Mutating a nanobody against HypA

The target is the bacterial hydrogenase maturation factor HypA: MHELGLVFEVLNRVKGAVEENQIEPQQVAAVVLDVGEASTVVPKYMKECWPAAVDRTEYEHVDLKINELTAVVECKQCGNLYEYLNNDRKCPKCGCEKAALVTGKEFQLKEILLYDD

The starting nanobody, numbered sequentially along its chain: EVQLVESGGGLVQPGGSLRLSCAASGRTFSINTMAWYRQAPGKGRELVAGIGSNIPTRYADSVKGRFTISRDNAKNTLYLQMNSLRPEDTAVYYCAAKNGIMFSDGAYDPSNMDYWGQGTLVTVSS

Predicted structure:
């Protein structure tokens, strides 16, 4: 599964950052990703695959959190900027279905959350 | 828990200098991103400068070239060197810190900060 490889890559980046900052792995509470709705990444599958990446590691307790970011497009006919999926993939101003993506393809590590007890 | 205490504020003439300090205490090992904010009377809180281990140091345009943020990890202290002070720099200056590691410029949004100091007043006036 595409997402299985992605969760291993995320964990590898987390391990690197944790080591560079001299943080104990057991102090990590969660990993937060930004995922755009126009990306190929499916948040549900990422969350389903996450246990496989962290199982039997020092990060087994770590939660995966995903911020789903909206896709904003520009209408090719009238230039109107609109939220693609929230408008059923049609320009709310002129009805055109042809649009160019402006934002919404994010797939990035946003932050690593630590316990603050 | 982390506690932040600012010091070094006061009254200074235009063109003068001040150095603000922010002493962090408690569980400081988890603090990787810190910043200075300021709030003038009747205005919102704005970023002055921020520093983090995994994101670039950032300055507000209004203070670039005049202010320098720095951090002494051995003393758990954040500094703001303020030179060429102007009356518009008059504000309460707040130290803030984020628990965890941030990877984006959104780190300096005040809503992402977990700990805040009580503030220190800087007045720039003749």

All structures and outcomes here are computational predictions, judged at the interface rather than measured.

The first mutant, Ser30→Thr in the binder's CDR1, is predicted to stabilize the complex and becomes the parent. Serine only grazes target Leu114, whereas threonine rests against it, probably because the added methyl group offers the leucine some nonpolar surface.

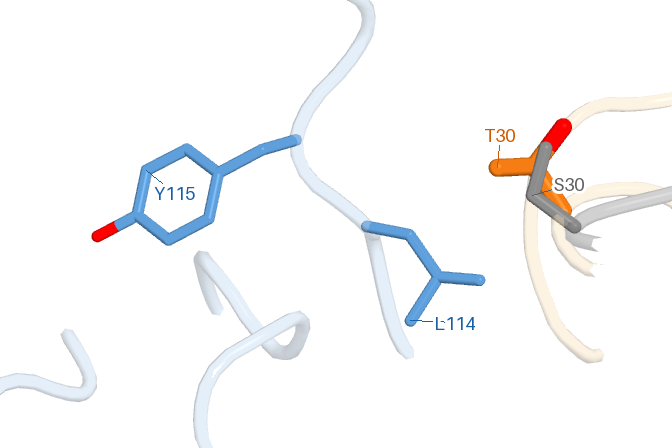
Ser30→Thr beside target Leu114 and Tyr115, with the old side chain gray, the new one orange and target residues blue. In every panel, a dashed line is a polar contact in that particular model; some don't hold up in repeat predictions, and the text doesn't count them.

Gly100→Thr in CDR3 is less likely to bind, by the model, so glycine stays. Glycine lightly brushes target Ile112 and Leu114. Threonine meets target Leu113, but two hydrogen bonds disappear: binder Asn32 to target Asn21, and binder Asn99 to the backbone of target Leu114. Making room for a branched side chain may shift the loop.

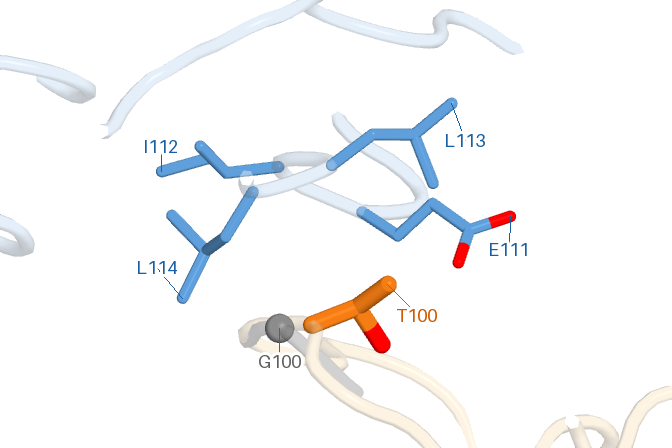
Gly100→Thr with target Glu111 through Leu114.

Together, Thr30→Val, Ser53→Thr, Gly100→Ala and Ile101→Met are predicted to destabilize the complex severely, and are dropped. In the parent, Ser53 hydrogen-bonds to target Asn21, and Ile101 nestles among target Ala17, Asn21, Ile23 and Ile112. Each change looks conservative, yet the mutant cannot be placed reliably on HypA, and no single mutation can be blamed.

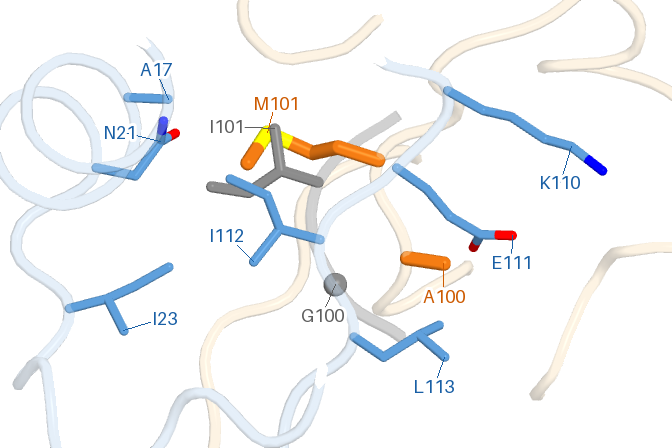
Ile101→Met and Gly100→Ala, laid onto the parent's pose, near target Ala17, Asn21, Ile23 and Ile112.

The CDR2 pair Gly52→Ala and Asn54→Glu makes binding more likely in the model, and both carry forward. Position 52 has no lasting target contact before or after. Position 54 gives up a hydrogen bond to target Asn21 and brings a negative charge near target Glu20, which looks unfavorable. Binder Phe103 does gain contact with target Arg13, but the contacts do not fully explain the improvement.

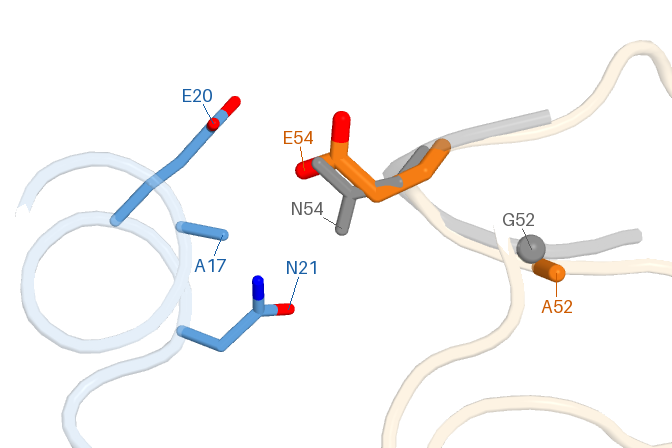
Asn54→Glu and Gly52→Ala with target Ala17, Glu20 and Asn21.

Phe29→Ser, Thr30→Gly, Asn99→Arg and Ile101→Leu, made together, are predicted to stabilize the complex, giving a new parent. Ser29 hydrogen-bonds to target Gln27, where phenylalanine leaned, and Gly30 surrenders most of the contact with target Leu114. Arg99 still lies against that leucine but lacks asparagine's bond to its backbone. Leu101 keeps isoleucine's contacts, including a main-chain hydrogen bond with target Ile112.

Elsewhere, binder Glu54 gains a hydrogen bond to target Asn21, binder Arg27 loses those to target Gln27 and the Tyr115 backbone, and binder Phe103 leaves target Arg13. With so many trades, the credit belongs to the set.

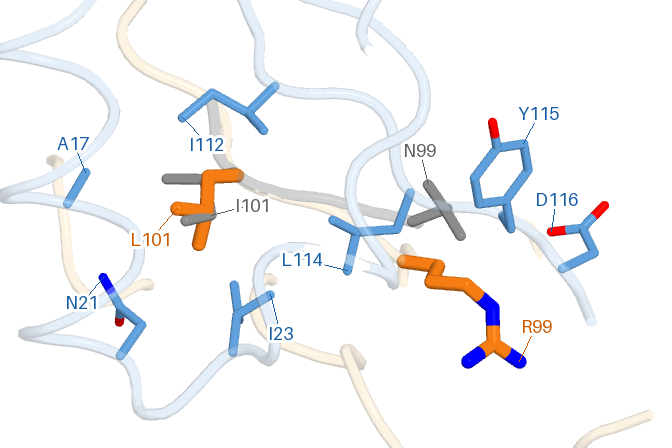
Ile101→Leu and Asn99→Arg with target Ala17, Asn21, Ile112, Leu114 and Asp116.

Arg99→Glu leaves the nanobody far less likely to bind, by the model, and arginine is retained. The parent's arginine lies along target Leu114, while the mutant has no dependable binding geometry. Plausibly, a carboxylate is repelled by the target's nearby acidic end, Asp116 and Asp117.

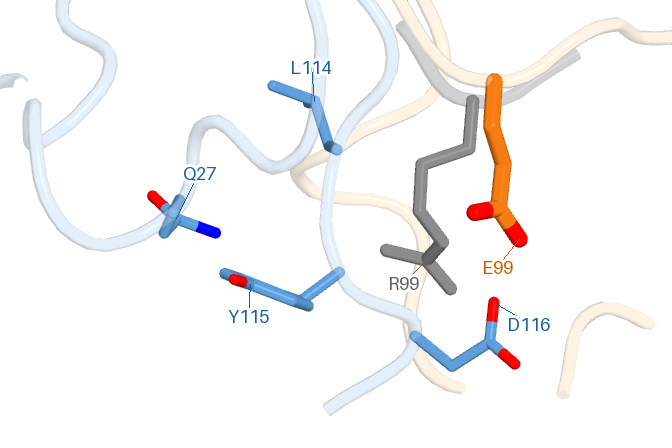
Arg99→Glu with target Gln27, Leu114, Tyr115 and Asp116.

Ser53→Arg is predicted to destabilize the complex greatly and is discarded. Serine's hydrogen bond to target Asn21 gives way to glancing contact with Glu20 and Asn21. One might expect arginine to pair with that glutamate, but no salt bridge appears; the short hydroxyl seems better matched to the distance to this helix.

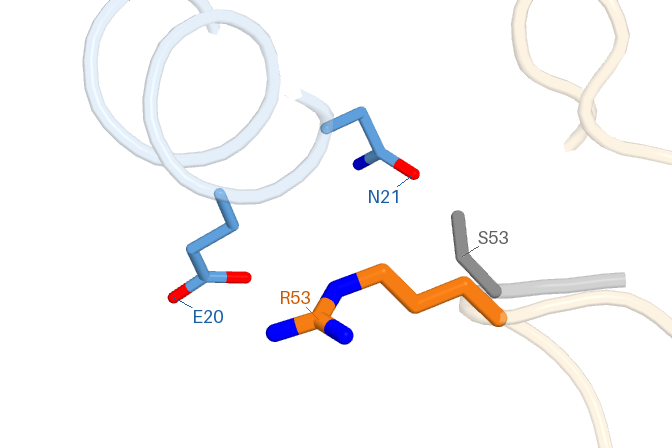
Ser53→Arg with target Glu20 and Asn21.

Combining Ala52→Val, Glu54→Leu, Leu101→Tyr and Phe103→Pro makes predicted binding far less likely, so the parent stands. No trustworthy arrangement emerges. The parent's Phe103 contacts target Ala17 and Leu109 through Ile112, and shares a backbone hydrogen bond with Lys110. Proline has neither the aromatic ring nor an amide hydrogen, making it a suspect, though the other mutations could equally contribute.

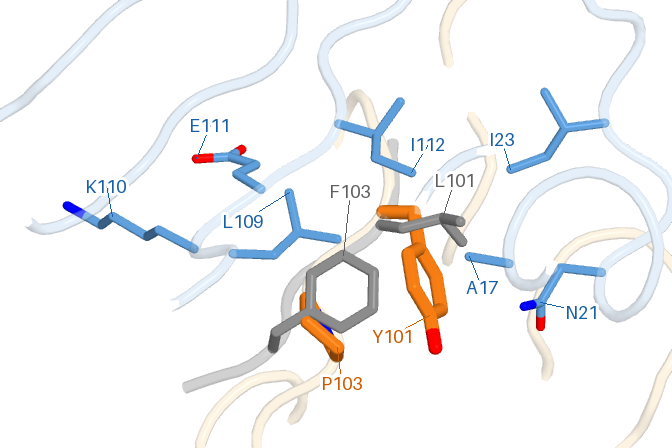
Leu101→Tyr and Phe103→Pro with target Ala17, Asn21, Ile23 and Leu109 through Ile112.

Ser104→Asn leaves predicted stability essentially unchanged and is not kept. Serine skims target Lys110, and asparagine skims both Lys110 and Asp34, suggesting a position at the rim of the interface.

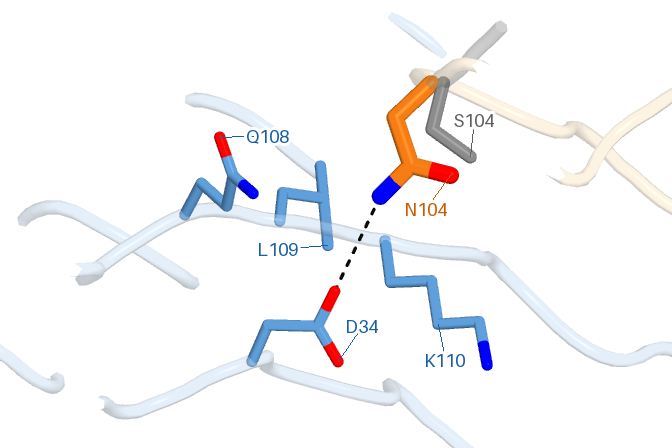
Ser104→Asn with target Asp34, Gln108, Leu109 and Lys110.

Arg27→Tyr in CDR1 is predicted to stabilize the complex and joins the parent. Arginine's salt bridge to target Asp117 and hydrogen bond to its backbone are lost, but the tyrosine lies against both Asp116 and Asp117. Binder Arg99 also now reaches target Asp116 and hydrogen-bonds to its backbone. The benefit may therefore come partly through a neighboring loop.

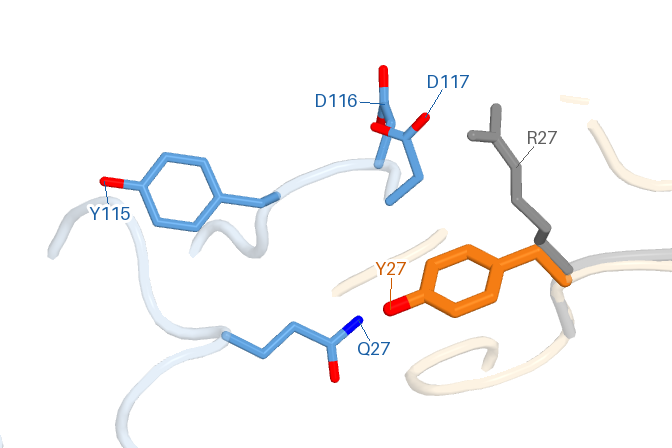
Arg27→Tyr with target Gln27, Tyr115, Asp116 and Asp117.

The reversion Ser29→Phe is about as likely to bind as the parent, by the model, and serine remains. Hydrogen bonds to target Gln27 are exchanged for ring contact with the same residue, and binder Arg99 loses its bond to the backbone of target Asp116. The extra packing apparently offsets the polar losses.

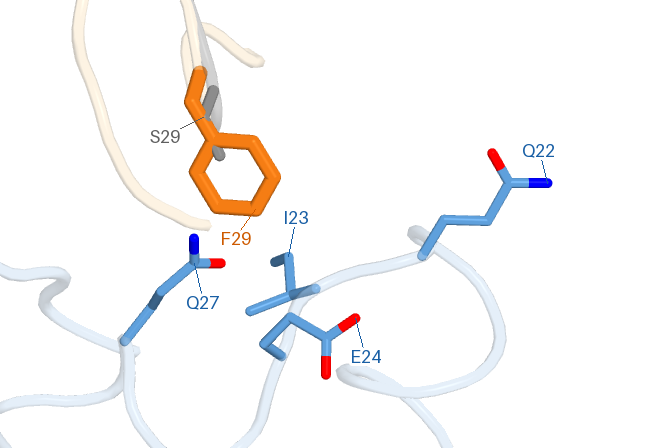
Ser29→Phe with target Gln22, Ile23, Glu24 and Gln27.

With Tyr27→His, Gly30→Leu, Arg99→Ser and Gly100→Ile, the complex is predicted to be strongly destabilized, and none is adopted. The mutant's placement is too uncertain to read contacts from. It replaces both side chains that hold target Asp116, including the salt-bridging Arg99, and adds bulk at two glycines near target Leu114; either could be costly.

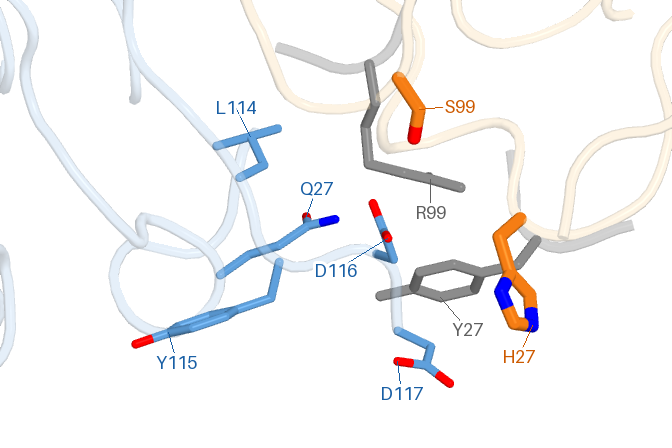
Tyr27→His and Arg99→Ser, laid onto the parent's pose, near target Gln27 and Leu114 through Asp117.

Tyr27→Asp is far less likely to bind in the model, so tyrosine stays. Its contact with target Asp116 and Asp117 is replaced by a negative charge close to Asp117. Binder Ser29 and Asn32 also lose their hydrogen bonds to target Gln27 and Asn21, respectively, as though repulsion dislodges much of CDR1.

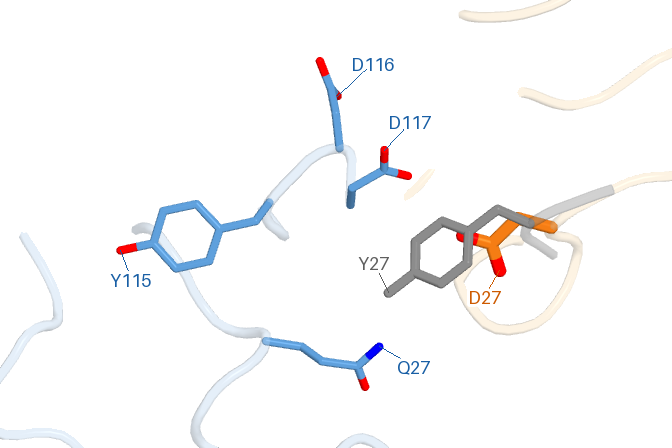
Tyr27→Asp with target Gln27, Tyr115, Asp116 and Asp117.

Met102→Leu is predicted to destabilize the complex and is set aside. Both side chains sit against target Glu111, so the contacts do not explain the difference. Flexible, unbranched methionine may simply follow that surface more closely.

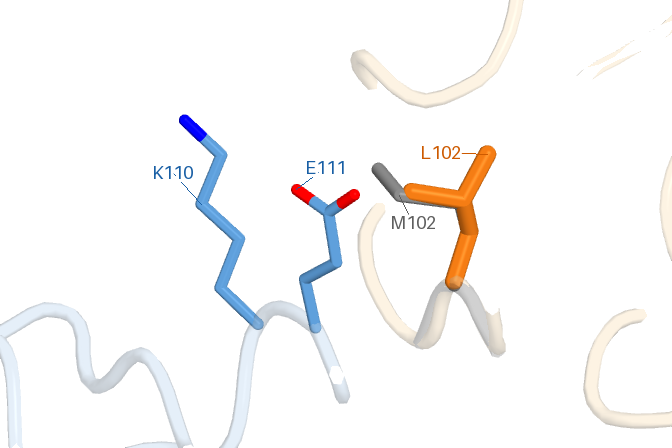
Met102→Leu with target Lys110 and Glu111.

The mutant carrying Glu54→Gln, Arg99→Leu, Phe103→Met and Ser104→Gly is much less likely to bind, by the model, and the parent is unchanged. No convincing complex is found. Leucine cannot reproduce arginine's salt bridge to target Asp116, and methionine lacks the ring that spans the target's helix and strand, but these effects are not separated.

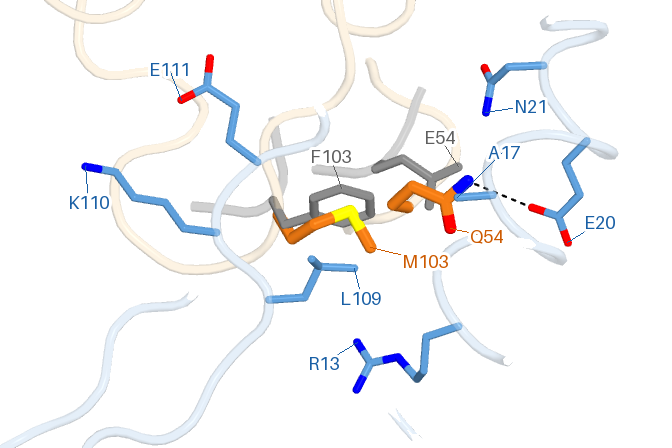
Phe103→Met and Glu54→Gln with target Ala17, Glu20, Asn21 and Leu109 through Glu111.

Pairing Tyr27→Arg with Leu101→Tyr is predicted to destabilize the complex sharply, and neither is retained. The model cannot settle on a binding mode. Arg27 is compatible with binding in earlier modelled parents, so suspicion falls on Tyr101, perhaps too large or polar for the space between target Ala17, Ile23 and Ile112, although it is never tested alone.

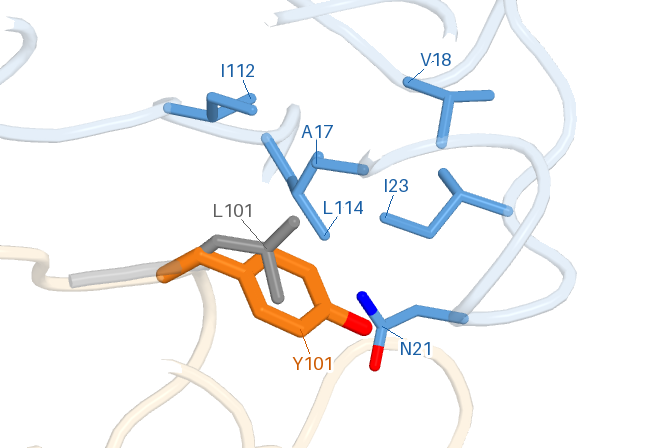
Leu101→Tyr with target Ala17, Val18, Asn21, Ile23, Ile112 and Leu114.

The best design carries Arg27→Tyr, Phe29→Ser, Ser30→Gly, Gly52→Ala, Asn54→Glu, Asn99→Arg and Ile101→Leu. By the model it is far more likely to bind than the starting nanobody, and its interface is confidently predicted.

Its sequence: EVQLVESGGGLVQPGGSLRLSCAASGYTSGINTMAWYRQAPGKGRELVAGIASEIPTRYADSVKGRFTISRDNAKNTLYLQMNSLRPEDTAVYYCAAKRGLMFSDGAYDPSNMDYWGQGTLVTVSS

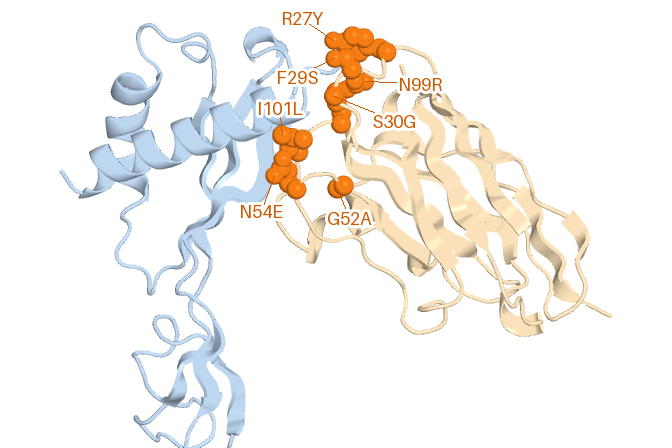
The whole final complex, with HypA pale blue, the nanobody pale orange and side chains that differ from the start as orange spheres.

The predictions favor a CDR3 that pairs its backbone with the HypA strand at Lys110 and Ile112 while laying hydrophobic side chains between that strand and the helix bearing Ala17. On the binder, that means aliphatic leucine or isoleucine at 101 and phenylalanine at 103, with Met102 against target Glu111 and Lys98 salt-bridged to it. The target's acidic end is best met by binder Tyr27 and Arg99. Binder Asn32, Glu54 and a small Ser53 supply hydrogen bonds to target Asn21, while binder position 29 accepts serine or phenylalanine, and 104 serine or asparagine.

The predictions argue against acidic residues at binder positions 27 and 99, arginine at 53 and leucine at 102. They also favor keeping Gly100, since every mutant that enlarges it fares worse, and, on the weaker evidence of combined mutations, avoiding tyrosine at 101 or replacement of Phe103.